Engineer: The target is an integrase-like protein from Sphingobacteriaceae: MRTNINLLFYLKKRSTYKNGPVAIYLRFTVDGQRAEASTGKTCDPSRWNTQADRAIGTKEDARTLNSYLDTLQAKAQEIHRWMTANDEMVTAESLKNRFIYW

The starting binder is a nanobody: QVQLVESGGGLVQPGGSLRLSCVDSRSDLEVLLDNWYRQAPGKERELVAALINGGITDYADSVKGRFTISRDNAKNTVYLQMRDLKPEDTAVYYCNLFALGLLGGAPWGQGTQVTVSS

Here is the predicted structure of the unmutated complex.
Amino acid sequence: MRTNINLLFYLKKRSTYKNGPVAIYLRFTVDGQRAEASTGKTCDPSRWNTQADRAIGTKEDARTLNSYLDTLQAKAQEIHRWMTANDEMVTAESLKNRFIYW
Amino acid sequence: QVQLVESGGGLVQPGGSLRLSCVDSRSDLEVLLDNWYRQAPGKERELVAALINGGITDYADSVKGRFTISRDNAKNTVYLQMRDLKPEDTAVYYCNLFALGLLGGAPWGQGTQVTVSS
Repeated sequence: MRTNINLLFYLKKRSTYKNGPVAIYLRFTVDGQRAEASTGKTCDPSRWNTQADRAIGTKEDARTLNSYLDTLQAKAQEIHRWMTANDEMVTAESLKNRFIYW
Repeated sequence: QVQLVESGGGLVQPGGSLRLSCVDSRSDLEVLLDNWYRQAPGKERELVAALINGGITDYADSVKGRFTISRDNAKNTVYLQMRDLKPEDTAVYYCNLFALGLLGGAPWGQGTQVTVSS
């Protein structure tokens, strides 16, 4: 039985945010439960497309960031496939833990 | 399993250069992402450089223009060429990778110490 997962990149603003770049996090959602991991990258909210969960634009800096995020998404999907093939329980927390330590 | 071994660190003066190496134990991996991280005492590990799909490079703002990441597939080695080193570059440097078909993950190595002081 395969468990469906949802992956979302988002800007994690702190309550004290005023301006400037914000850390990008990857959220894992499994059966309504959430876990998250830092991507190690930041983006200014004015340059972020929330619907696309990617940076806006086609210049080199946006292309590079988006390529990095695409690769992180591929990593999470490959981990999910591997866990499923090996009958490991897939939860938001277990997927996040595998993602961080791979 | 993949084992990662970092080397090439040392003590250098400000303005100096070092080339870090990270050898992986497998030659049959399709590597999609190589990373270098660093961790200074009392700080969290931070991403320094990424080599994406073997061609696209990305750097932290603090090292852009001074550091260069590259990979030699014949040697299963990723490099971090560091130039114009500054005291704030002092840290333990770690490599990491993601590859298709990798089973069991790639655990963090011991890292290699870089110390920049006069």

How does it sit?

Analyst: Every structure and binding outcome here is computed, not measured. Numbering is sequential along each chain, without an antibody scheme.

Binder Leu33, Leu47, Ala50 and Ile52 gather around Tyr68 on a target helix. In CDR2, Ile56 and Asp58 meet target Thr64, and Asp58 forms a salt bridge with target Lys41. In CDR3, Phe98 lies against target Ala74, Lys75 and Glu78, and Leu103 against target Trp82.

Engineer: How would you tag F98Y+G104N: better, worse or tie?

Analyst: Worse, by prediction. Binder Phe98 gains a hydroxyl beside the helix, and Gly104 gains a polar side chain near target Trp82 and Trp102. No reliable pose emerges to show which matters.

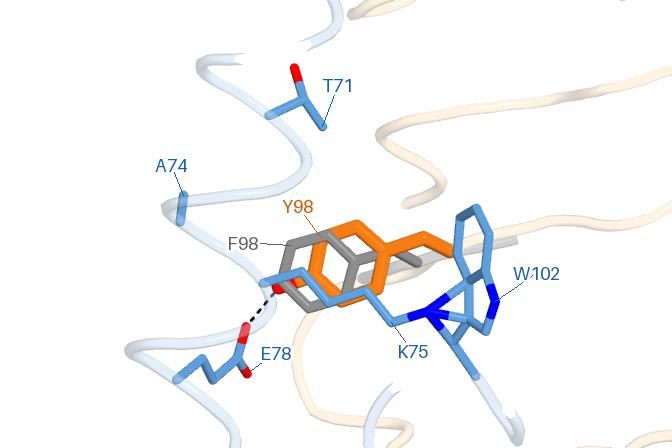
F98Y near target Lys75 and Glu78, with the old side chain gray, the new orange and target residues blue. Only one of the repeated predictions is pictured each time, with dashes for its possible hydrogen bonds; a bond that most other predictions lack is treated as absent in the text.

Engineer: Would I52V+I56K+G104P mature affinity?

Analyst: No, predicted affinity erodes. The binder loses a carbon beside target Tyr68, adds charge near Thr64 and stiffens CDR3. Its placement is uncertain, so the cause stays open.

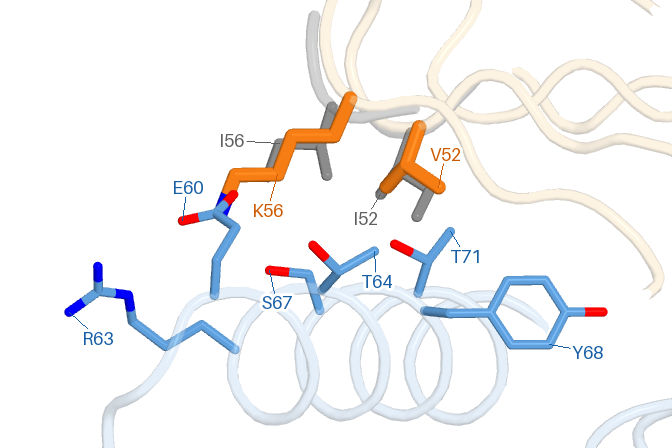
I52V and I56K near target Thr64, Ser67 and Tyr68.

Engineer: Does N35Y+N96Y+L102M+G104S reduce binding?

Analyst: Yes, modelled binding falls. All four original residues only graze the target. The bulky tyrosines might crowd target Tyr68 and Lys75, though no dependable structure confirms it.

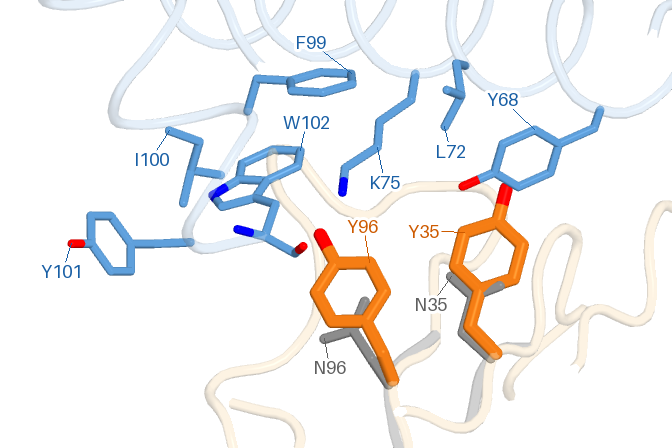
N35Y and N96Y overlaid on the template's pose, near target Tyr68, Lys75 and Trp102.

Engineer: Should T57K+D58Y+F98L+L102K bind worse than the template, our best design so far?

Analyst: Yes, it is expected to. It removes the charge paired with target Lys41 and the ring against Lys75. Either loss could hurt, but the new contacts are unresolved.

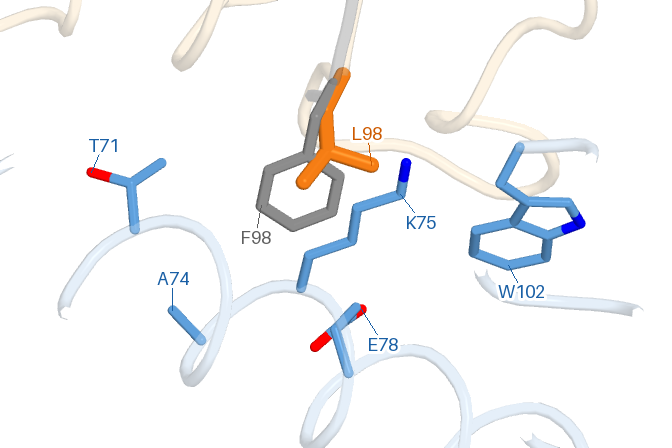
F98L overlaid on the template's pose, near target Ala74, Lys75 and Glu78.

Engineer: Is D58V+G104P+A106S beneficial for engaging the target?

Analyst: Yes, it is predicted to help, and becomes the template. Binder Val58 trades the salt bridge for packing against target Lys41 and Tyr68, while binder Tyr59 gains a backbone hydrogen bond to that lysine. Where glycine had little contact, Pro104 rests on target Trp82 and Arg98, its backbone hydrogen-bonding to the arginine. Binder Ser106 stays peripheral. Closer fit at both sites probably helps, but G104P also appeared in a losing variant, so it guarantees nothing.

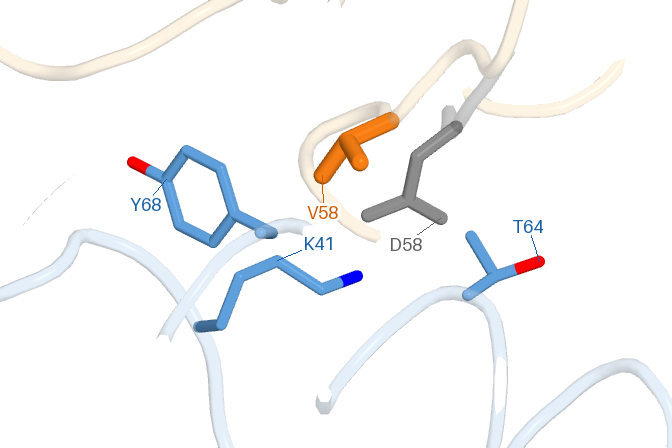
D58V near target Lys41, Thr64 and Tyr68.

Engineer: Weaker or stronger with N96S+P104Y?

Analyst: Far weaker, in the model. The template's Asn96 hydrogen-bonds to the backbone of target Trp102. Serine may fall short, and tyrosine may not fit proline's place beside target Trp82. Without a trustworthy pose, both are guesses.

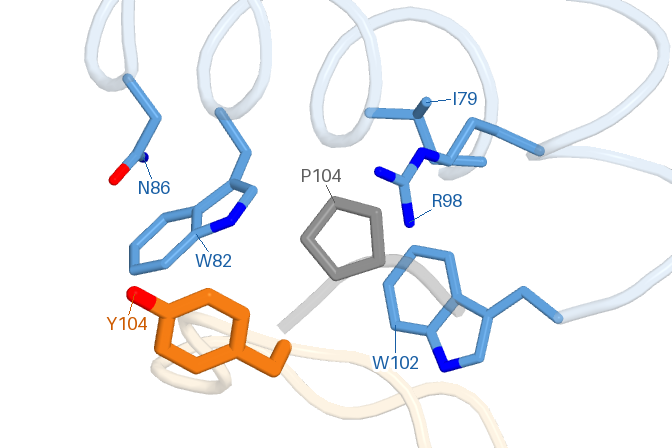
P104Y overlaid on the template's pose, near target Trp82, Arg98 and Trp102.

Engineer: Better, worse or tie for L33R+L97Q+F98M?

Analyst: Far worse, as computed. Binder leucines beside target Thr71 and Trp102 turn charged or polar, and a flexible chain replaces the binder's Phe98 ring. Lost hydrophobic fit is plausible, though no clear binding arrangement emerges.

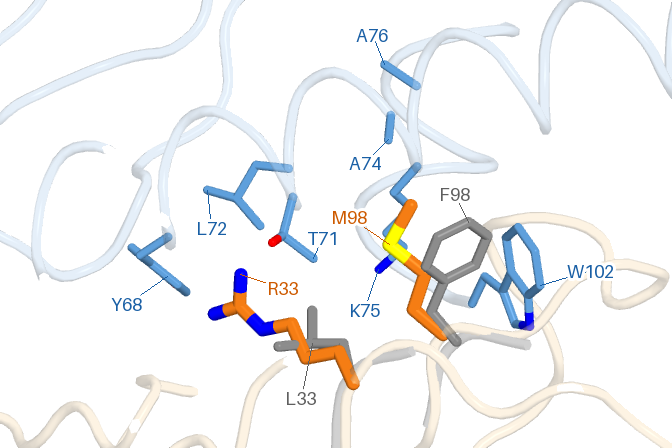
F98M and L33R overlaid on the template's pose, near target Tyr68, Thr71 and Lys75.

Engineer: Would V31I+I52V+T57A+L103P count as affinity-maturing?

Analyst: Yes, predicted affinity improves, making this the template. Binder Val52 keeps the contacts with target Ser67 and Tyr68, and Pro103 keeps target Trp82. Binder positions 31 and 57 still have little or no contact. Elsewhere, binder Asp61 gains a hydrogen bond to target Thr42, while Leu102 eases off target Trp102. Adjacent prolines may steady CDR3, but no substitution is isolated.

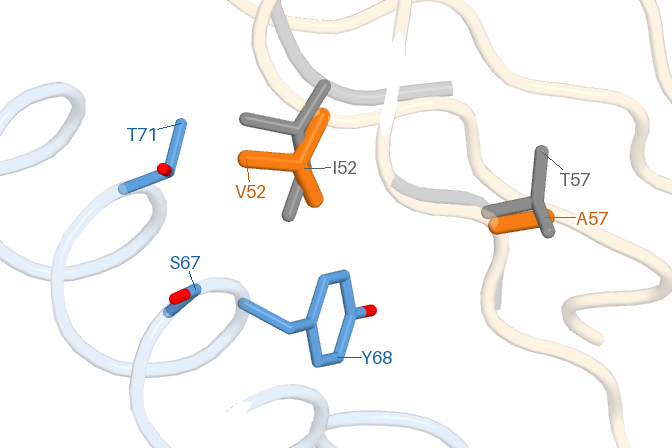
I52V and T57A, with target Ser67, Tyr68 and Thr71.

Engineer: Does L33I+Y59R+P103I reduce binding?

Analyst: Yes, sharply, according to the prediction. Binder Ile33 retains target Tyr68 and Thr71, and Arg59 retains the backbone bond to target Lys41. However, binder Ile103 leaves target Trp82 and merely brushes Trp102, while binder Phe98 loses target Ala74. That suggests a less well seated CDR3.

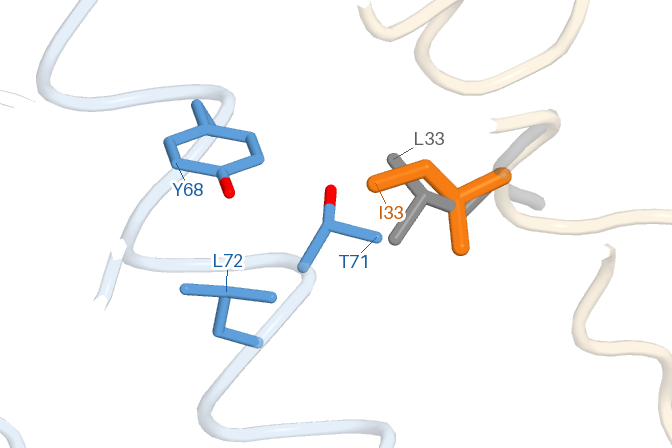
L33I near target Tyr68, Thr71 and Leu72.

Engineer: Should I56Q+A99D+L102N+S106D bind worse than the template?

Analyst: Yes, far worse in the model. Binder Gln56 adds hydrogen bonds to target Glu60 and Thr64, and binder Pro107 and Trp108 reach target Tyr101, so extra contacts are not enough. Both new aspartates lose their predecessors' faint contacts. A more polar CDR3 may suit this aromatic patch poorly.

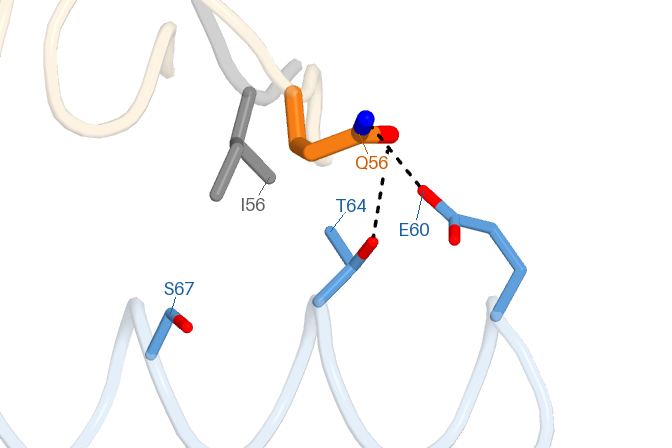
I56Q near target Glu60, Thr64 and Ser67.

Engineer: Can F98Y+L102R be regarded as beneficial?

Analyst: No, it is predicted to be detrimental. Binder Tyr98 keeps target Lys75 and Glu78 but loses Ala74 and Trp102, and binder Arg102 finds no lasting partner. The binder also loses Asn96's hydrogen bond and Pro104's packing against target Arg98, although its Trp108 gains target Tyr101. The hydroxyl or the charge may displace the loop.

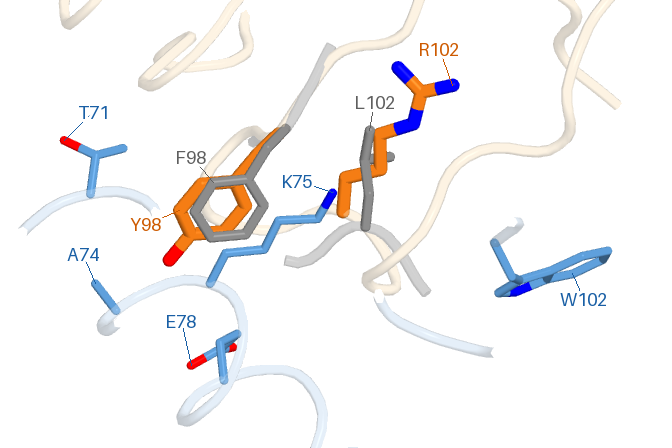
F98Y and L102R, with target Ala74, Lys75, Glu78 and Trp102.

Engineer: Is the binder weaker or stronger with V52F+P104L?

Analyst: Much weaker, by prediction, with no settled pose. Phenylalanine may crowd target Ser67 and Tyr68, while leucine removes the compact ring that sits against target Trp82, Arg98 and Trp102.

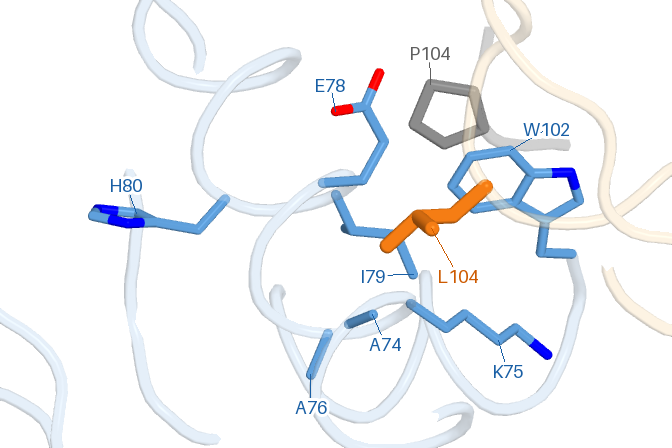
P104L overlaid on the template's pose, with target Glu78, Ile79 and Trp102.

Engineer: Which tag fits V52I+L102G+G105L+S106D?

Analyst: Worse, as modelled. Binder Ile52 adds target Thr71, and the three CDR3 replacements make only glancing contact. Binder Leu47 and Trp108 gain packing, but Asp61 loses its bond to target Thr42. These mixed changes do not clearly explain the decline.

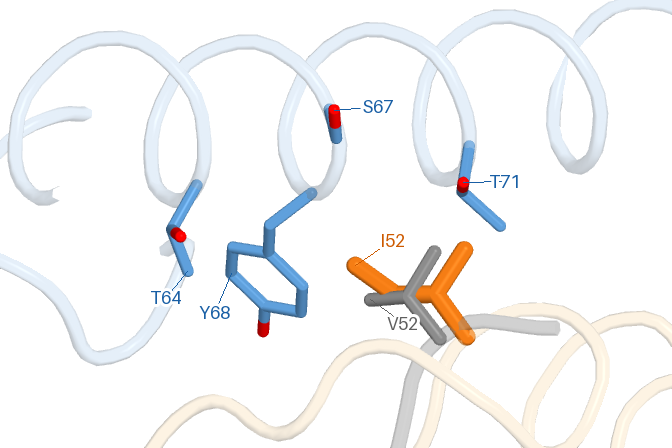
V52I near target Ser67, Tyr68 and Thr71.

Engineer: Would L32R+F98D+L102Y+G105L mature affinity?

Analyst: No, computed affinity drops steeply. Three substitutions affect marginal contacts, whereas F98D swaps a well-packed ring for a negative charge near target Glu78. Repulsion and lost packing are plausible, but the complex cannot be placed reliably.

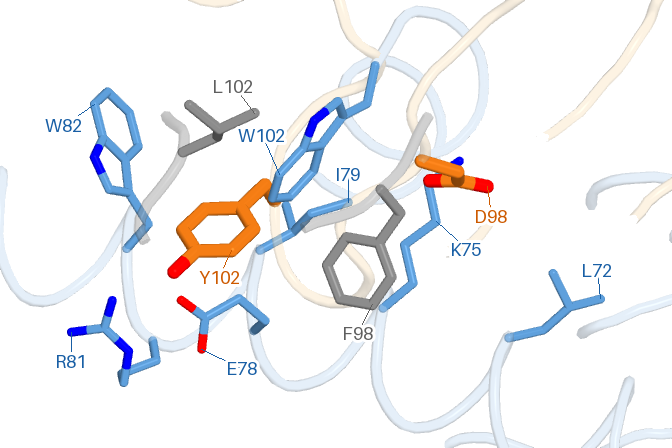
F98D and L102Y overlaid on the template's pose, near target Glu78, Trp82 and Trp102.

Engineer: Does Y59D+P104F reduce binding?

Analyst: Yes, it is expected to. Binder Asp59 keeps the bond to target Lys41, which uses its backbone. Binder Phe104 holds target Trp102 but loses Trp82 and Arg98. New framework contacts with target Gly40 and Tyr101 apparently fail to compensate, and binder Leu47 leaves Gly40.

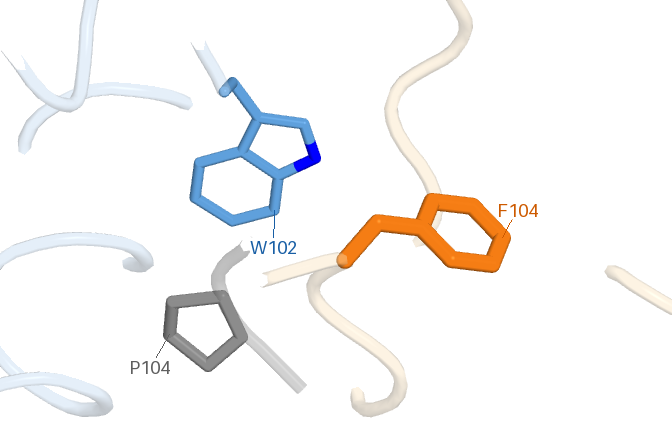
P104F beside target Trp102, with the template overlaid on the variant's pose.

Engineer: Should G55D+G105L bind worse than the template?

Analyst: No, it is predicted to bind better, and both substitutions are kept. Binder Leu105 rests against target Trp82, whereas glycine only skimmed the surface. Binder Phe98 gains target Thr71, and Pro104 exchanges packing against target Arg98 for a backbone hydrogen bond. Binder Asp55 has no stable contact, so leucine seems the likelier contributor. Still, G105L is never tested alone and also appears in two losing variants.

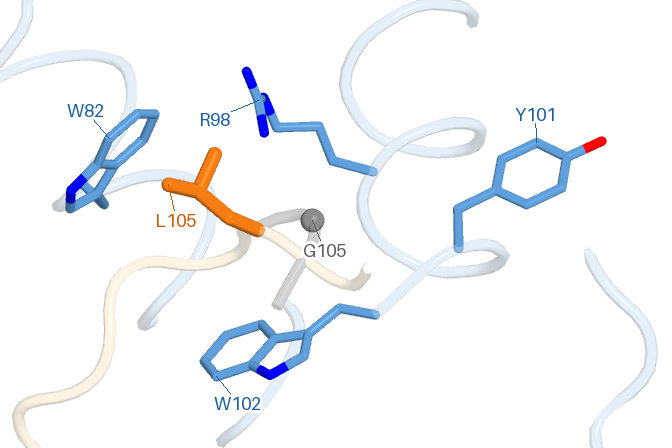
G105L near target Trp82, Arg98, Tyr101 and Trp102.

Engineer: Which design is best overall?

Analyst: That one, predicted to bind far better than the start. It carries V31I+I52V+G55D+T57A+D58V+L103P+G104P+G105L+A106S: QVQLVESGGGLVQPGGSLRLSCVDSRSDLEILLDNWYRQAPGKERELVAALVNGDIAVYADSVKGRFTISRDNAKNTVYLQMRDLKPEDTAVYYCNLFALGLPPLSPWGQGTQVTVSS

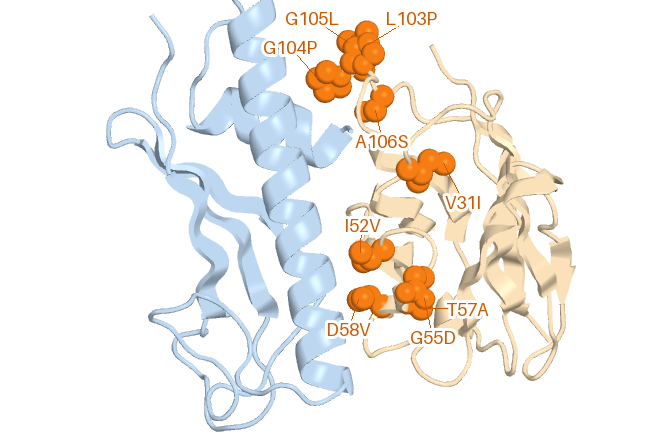
The final complex, with the target pale blue, the binder pale orange and side chains differing from the start as orange spheres.

Engineer: What does this target want from a binder?

Analyst: The predictions favor compact hydrophobic side chains around target Tyr68: binder Leu33, Ala50, Val52 and Val58, with Ile56 against target Thr64. Along the helix they favor binder Phe98, and around target Trp82 the nonpolar run of Pro103, Pro104 and Leu105.

Hydrogen bonds supplement that packing. The binder's Tyr59 backbone and Asp61 hold target Lys41 and Thr42, while its Asn96 and Leu97 backbone hold target Trp102. The starting salt bridge appears dispensable.

Because substitutions come in groups, individual lessons remain inferences. The predictions disfavor replacing binder Leu33 or Phe98, putting larger residues in place of Pro104, and adding charge to CDR3 where it faces the target's aromatic residues.